# Designing a minibinder against UPF0235 protein G3M56_013090

The target was UPF0235 protein G3M56_013090 from *Sulfuriroseicoccus oceanibius*.

Target sequence: MQVAVRVVPNSRKSQIVGWEPAADDIRGHERMLRIRLNSPPVDGKANRELIRFLSHVWGVRTKDLRLVAGDKGRTKVVEINTDSELPADLVAA

Starting binder: QPLTPEEKLDFLVFIGFFRQAEASPDGKVEIPPDLKARFRKNRERFLRDAPPEFRRRDYRPLFQ

A model of the two together, with the target as the first chain:
Amino acid sequence: MQVAVRVVPNSRKSQIVGWEPAADDIRGHERMLRIRLNSPPVDGKANRELIRFLSHVWGVRTKDLRLVAGDKGRTKVVEINTDSELPADLVAA
Amino acid sequence: QPLTPEEKLDFLVFIGFFRQAEASPDGKVEIPPDLKARFRKNRERFLRDAPPEFRRRDYRPLFQ
């Protein structure tokens, strides 16, 4: 599944702020998730912090998150692969 | 009755707020009431589709 996000860099801590209406430049999304990032407004650093933060708060593996749009700028789309029935470490036992 | 993609996103956002509230040293991060109500309404469906690491968690305090 995919989520459109609007990032706000230069924050004291990374946090989910809430839903807001999607910008006109985001096709196929009715809403965006506003996220503050403890990161400078440099796209590579902000993108890495976004993925790290979402992996942490959602409890998903970093490999299950992918930036699929908005490599530059504040408007981004993240793909989440959480449709697995169980984590490999739980099933492998 | 599987969850829609939008409902799965609501569940993930709810978990994000819950974890932020747990991590807050002053406890000031609040779960938005509309998300809390949607989670309560869809409790069994959300718990069935929860990410695997959350299946062992007791979510009963969230329904208080």
């Amino acid at each position: 599944m995919q989520v459109a996000v609007r990032v706000v860099p230069n924050s004291r801590k990374s946090q989910i702020v809430g839903w807001e209406p999607a910008a006109d430049d985001i096709r196929g999304h009715e809403r965006m998730l506003r996220i503050r990032l403890n990161s400078p407004p440099v796209d590579g650093k902000a993108n890495r912090e976004l993925i790290r933060f979402l992996s942490h708060v959602w409890g998903v593996r970093t490999k299950d998150l992918r930036l699929v749009a908005g490599d530059k700028g504040r408007t981004k789309v993240v793909e989440i692969n959480t449709d697995s029935e169980l984590p490999a470490d739980l099933v492998a036992a | 009755q599987p969850l829609t993609p939008e409902e799965k996103l609501d569940f993930l956002v709810f978990i994000g707020f819950f974890r932020q509230a747990e991590a807050s040293p002053d406890g000031k991060v609040e779960i938005p009431p509309d998300l809390k109500a949607r989670f309560r309404k869809n409790r069994e469906r959300f718990l069935r589709d929860a990410p695997p690491e959350f299946r062992r968690r007791d979510y009963r305090p969230l329904f208080q």

Every structure and outcome here was predicted by computer, and none was measured at the bench.

## The first helix and its surroundings

The first variant had phenylalanine in place of Leu3, aspartate in place of Glu6 and alanine in place of Asp49. Of the old residues, only Glu6 had a steady contact, a salt bridge to target Arg31. Predicted affinity increased, making this the incumbent, the design on which further mutations were built.

The binder shifted, and Asp6 kept the bridge while adding a backbone hydrogen bond with Arg31. Binder Asp10 and Leu35 gained contacts with target Trp19, and Ile15 with target Trp58. The shorter acid may have seated the helix better, though no mutation was tested alone.

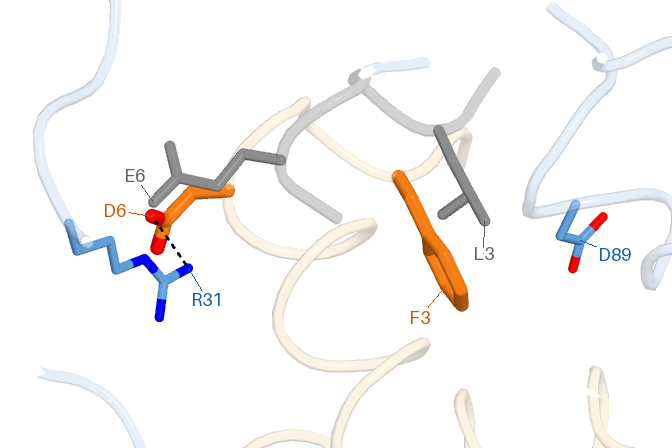
Aspartate in place of Glu6 and phenylalanine in place of Leu3, with old side chains gray, new ones orange, and target Arg31 and Asp89 blue. These views use one predicted model apiece and draw its polar contacts as dashes; the text counts only contacts that most of the models share.

Next came arginine in place of Pro5, which had no lasting contact, and alanine in place of Gly16, which grazed target Ile16, Val57 and Trp58. The pair was computed to be favorable and was kept. Arg5 hydrogen-bonded to the backbone of target Gln2, and Ala16 rested against target Val57. Either could have helped, and alanine also generally stabilizes a helix better than glycine.

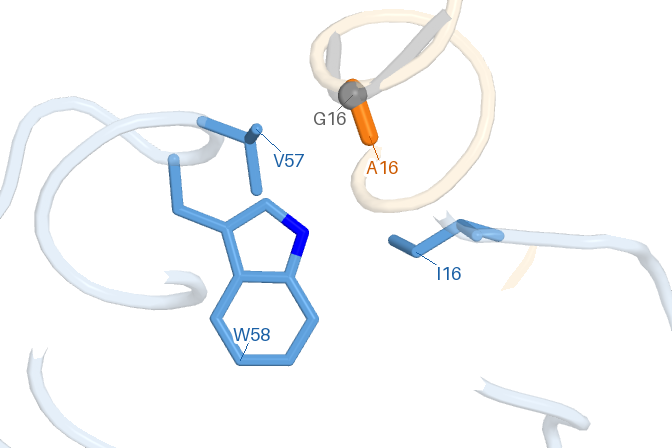
Alanine in place of Gly16, with target Ile16, Val57 and Trp58.

Valine in place of Phe17, tyrosine in place of Arg19 and glycine in place of Ala49 were tried together. Phe17 had leaned on target Ile16, Arg19 had packed against target Val57 and bonded to its backbone, and Ala49 had brushed target Asp89. The variant was predicted to bind far more weakly than the incumbent. In a shifted pose, Val17 and Gly49 made no steady contact, while Tyr19 kept the packing without the hydrogen bond. The smaller side chain at 17 and the missing bond are both plausible causes.

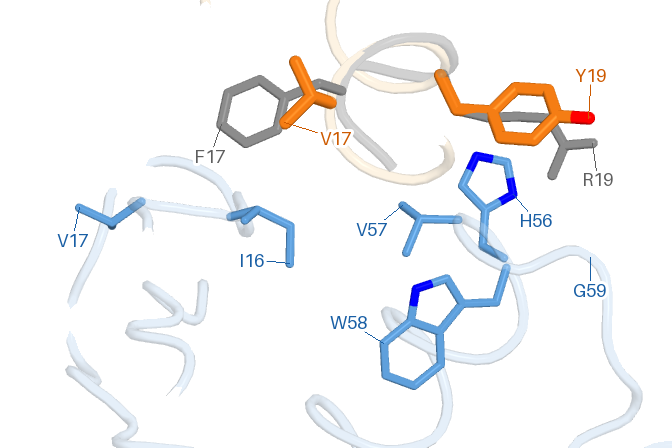
Tyrosine in place of Arg19 and valine in place of Phe17, with target Ile16, Val17, His56 and Val57.

Another variant carried arginine in place of Phe11 and glutamate in place of Gln20. Phe11 had touched target Leu86, while Gln20 had lain against target Gln15 and Ile16, bonding to the latter's backbone. Predicted affinity was essentially unchanged, and the incumbent stayed. Arg11 only skimmed target Ala88 and Val91, and Glu20 disengaged. As the binder moved, new packing on target Trp58 and Gly18 may have compensated.

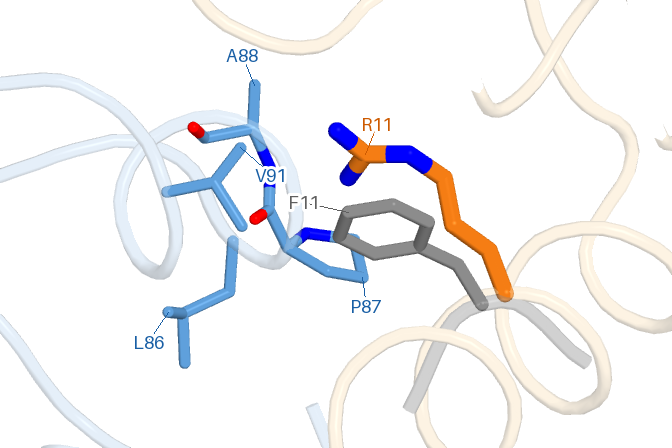
Arginine in place of Phe11, with target Leu86, Pro87, Ala88 and Val91.

Glycine in place of Lys8 was paired with isoleucine in place of Phe11. Lys8 had rested on target Met1 and Glu85, and Phe11 on target Leu86. This variant underperformed in silico. Ile11 found target Leu90, but Gly8 scarcely reached the target, and binder Arg19 lost its bond to target Val57. Glycine probably cost both packing and helix stability, although its share is unknown.

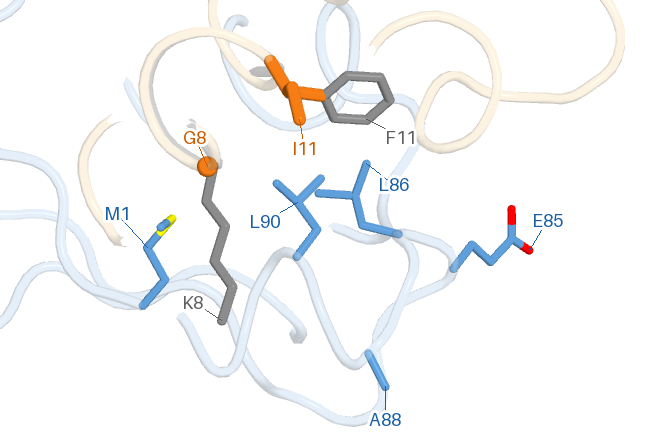
Glycine in place of Lys8 and isoleucine in place of Phe11, with target Met1, Glu85, Leu86 and Leu90.

## The rim at target His56 and the patch around target Trp19

Glutamate in place of Ala23 and valine in place of Ile31 altered binder positions with no steady target contact. The result was superior by the score and became the incumbent. Glu23 packed against target His56 and hydrogen-bonded to it, while Val31 stayed out of the interface. A longer, polar side chain reaching the histidine is the likelier explanation, though it was not isolated.

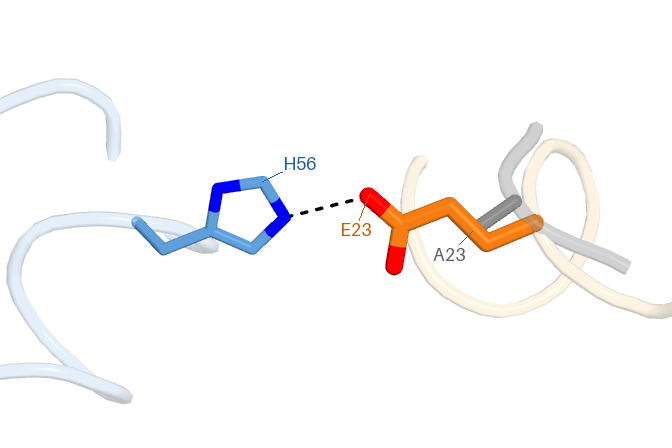
Glutamate in place of Ala23, with target His56.

The following variant had phenylalanine in place of Leu9 and arginine in place of Asp10. Leu9 had nestled among target Met1, Val3, Trp19 and Arg31, and Asp10 had formed a hydrogen bond to that tryptophan and a salt bridge to that arginine. Predicted affinity decreased sharply. The binder could not be placed reliably, so its new contacts are unknown. A bulky ring may have crowded the leucine's site, and the reversed charge could have repelled target Arg31.

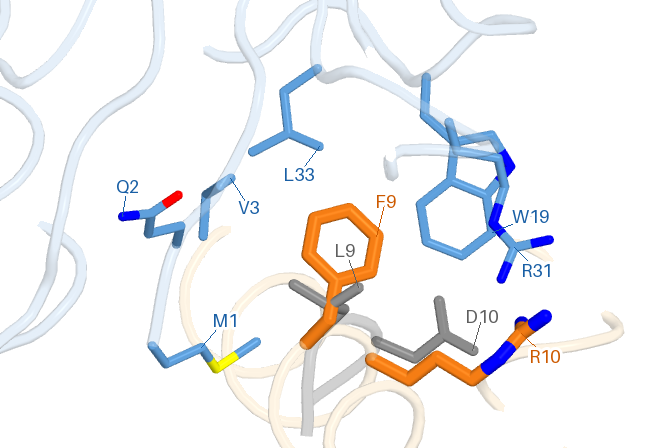
Phenylalanine in place of Leu9 and arginine in place of Asp10, with target Met1, Val3, Trp19 and Arg31.

Leucine in place of Phe3 came with glutamate in place of Lys8 and phenylalanine in place of Gln20. Phe3 had no steady partner, Lys8 had touched target Met1 and formed a salt bridge with target Glu85, and Gln20 had engaged target Gln15 and the Ile16 backbone. The combination was computed to be strongly unfavorable.

Glu8 now sat near the like-charged target Glu85, which Leu3 also grazed. Phe20 traded the hydrogen bond for packing on target Ile16, Phe53 and Val57. Since losing the Gln20 contacts had been tolerated earlier, charge repulsion or the ring's bulk seems a better explanation.

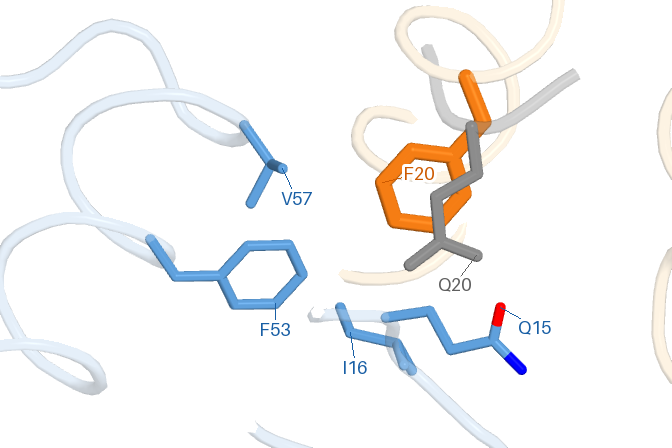
Phenylalanine in place of Gln20, with target Gln15, Ile16, Phe53 and Val57.

Then came tyrosine in place of Asp10, the partner of target Trp19 and Arg31, and tyrosine in place of Ala50, which had no regular partner. This variant was far inferior by the score. Tyr10 packed against target Trp19 and Tyr50 stayed clear, but the salt bridge from position 10 was gone. Binder Asp6 and Leu9 also each lost a contact with target Arg31, suggesting that the acid helped organize its neighbors.

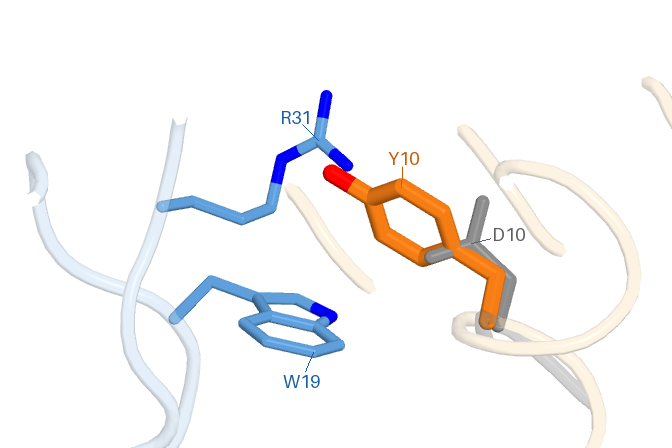
Tyrosine in place of Asp10, with target Trp19 and Arg31.

## Around target Trp58, and the binder's third helix

Isoleucine in place of Leu12 was combined with aspartate in place of Glu23. Leu12 had packed against target Met1, Trp58 and Ile80, with a backbone hydrogen bond to Trp58, and Glu23 had engaged target His56. The variant roughly tied the incumbent in silico and was not kept. Ile12 lost Ile80, Asp23 stopped packing on the histidine, and some neighboring contacts lapsed. Both new residues kept their hydrogen bonds, which perhaps sufficed.

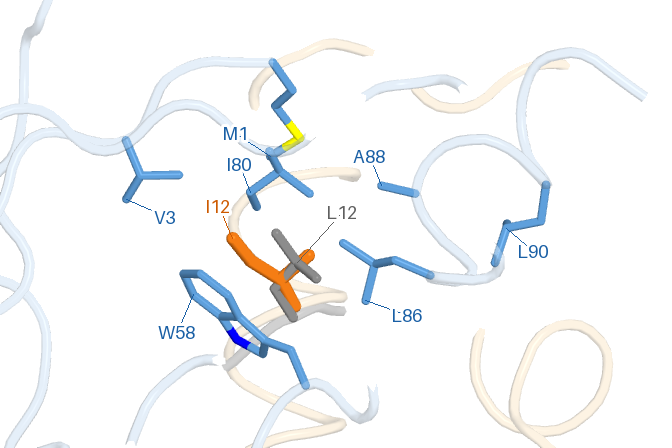
Isoleucine in place of Leu12, with target Met1, Val3, Trp58 and Ile80.

The next mutations were phenylalanine in place of Ile15, which lay against target Trp58, and proline in place of Ala49, which brushed target Ala88. Predicted affinity fell steeply. Phe15 retained Trp58 and added target Leu90, but the pose moved and binder Leu9 left target Arg31. The ring may have displaced the first helix, or proline, lacking a backbone NH, may have disturbed the third.

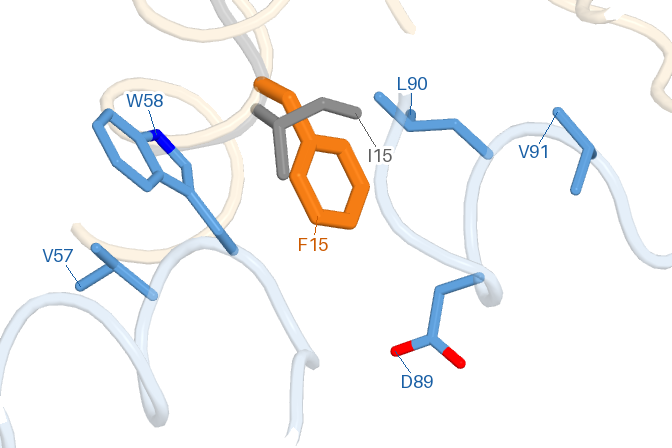
Phenylalanine in place of Ile15, with target Val57, Trp58 and Leu90.

Proline in place of Arg43 and tyrosine in place of Phe46 changed third-helix residues that had no lasting target contact. The variant was predicted to bind more tightly and took over as incumbent. Neither new residue engaged the target. Binder Arg19 gained packing on target His56, while Asp10 lost its bond to target Trp19. These contacts do not clearly explain the gain.

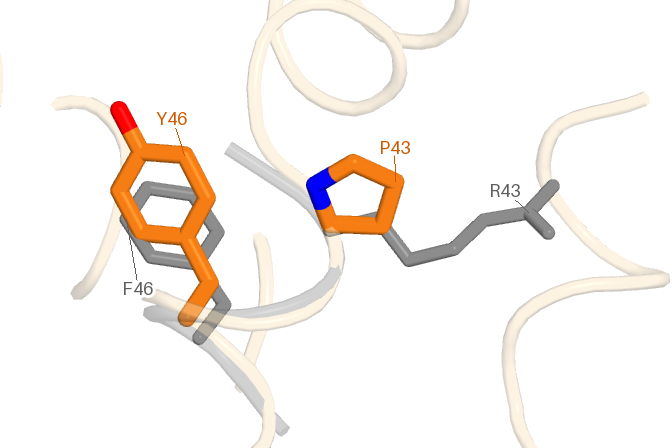
Proline in place of Arg43 and tyrosine in place of Phe46, with no target residue near enough to draw.

## Along the contact face of the first helix

Phenylalanine in place of Val13 accompanied isoleucine in place of Arg19. Val13 had sat against target Trp19 and Leu33, and Arg19 against target His56 and Val57, bonding to the histidine's backbone. The pair underperformed badly in silico. No trustworthy pose emerged, but the ring may have been too large for the valine's site, and isoleucine's side chain cannot donate a hydrogen bond.

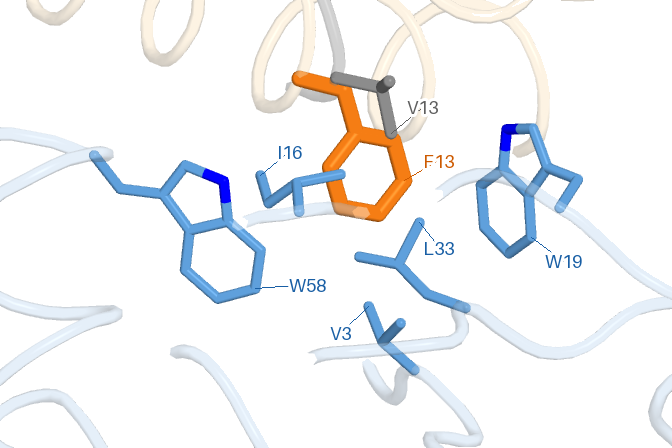
Phenylalanine in place of Val13, with target Val3, Ile16, Trp19, Leu33 and Trp58.

Another variant put isoleucine in place of Ala16, which touched target Val57, and valine in place of Arg19, which engaged target His56 and Val57. It was predicted to bind much more weakly. The new isoleucine reached target Ile16, Val57 and Trp58, but Val19 kept only Val57, and binder Gln20 lost its packing. Crowding at 16, the lost arginine bond or both probably outweighed the added contacts.

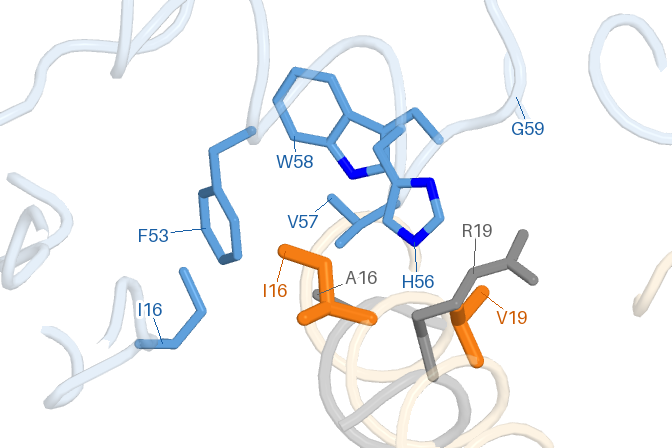
Isoleucine in place of Ala16 and valine in place of Arg19, with target Ile16, His56, Val57 and Trp58.

Proline in place of Asp10 was tried with tyrosine in place of Phe11. Asp10 had bridged to target Arg31, and Phe11 had covered target Pro87 and Leu90. The computed effect was highly unfavorable. In a shifted pose, Pro10 had no steady contact, Tyr11 merely grazed Leu90, and binder Arg5 and Asp6 lost their bonds to the target. Besides removing a charge, proline likely distorted the contact helix.

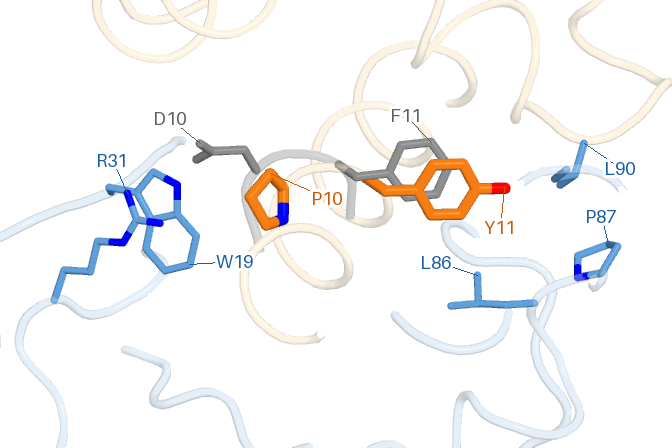
Tyrosine in place of Phe11 and proline in place of Asp10, with target Trp19, Arg31, Pro87 and Leu90.

Arginine in place of Phe3, which had no steady partner, was paired with valine in place of Phe17, which leaned on target Ile16. Predicted affinity decreased greatly. Arg3 just reached target Val91, and Val17 again made no lasting contact. Binder Arg5, Leu9 and Phe11 lost contacts, although binder Glu30 and Pro32 gained some. Both variants containing Val17 fared poorly, which suggests, without proving, that the ring mattered.

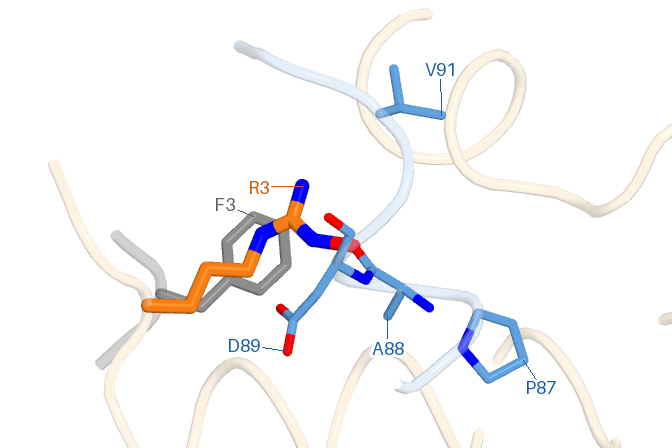
Arginine in place of Phe3, with target Pro87, Ala88, Asp89 and Val91.

## The interface as a whole

The best design carried forward Phe3, Arg5, Asp6, Ala16, Glu23, Val31, Pro43, Tyr46 and Ala49. It was far superior to the start by the score, and its interface was predicted with confidence.

Final binder: QPFTRDEKLDFLVFIAFFRQAEESPDGKVEVPPDLKARFRKNPERYLRAAPPEFRRRDYRPLFQ

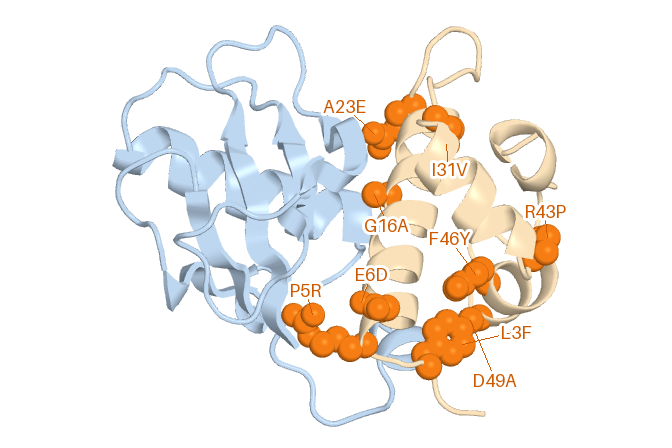
The final complex, with the target pale blue, the binder pale orange and side chains that differ from the start as orange spheres.

The predictions favor a binder whose first helix carries the interface. Its hydrophobic face sets Leu9 and Val13 against target Trp19, Leu12 (or isoleucine) and Ile15 against target Trp58, a small Ala16 against target Val57, and Phe17 against target Ile16.

Around that face, they favor acids at 6 and 10 for target Arg31, lysine at 8 near target Met1 and Glu85, arginines at 5 and 19 to bond with the target's backbone, and an acid at 23 for target His56. Binder positions 11 and 20 appeared to tolerate some polar replacements.

They disfavor extra bulk at 9, 13, 15 and 16, a ring at 20, valine at 17, glycine or an acid at 8, and replacing Asp10 or Arg19. Because the mutations always came in groups, each of these preferences remains an inference.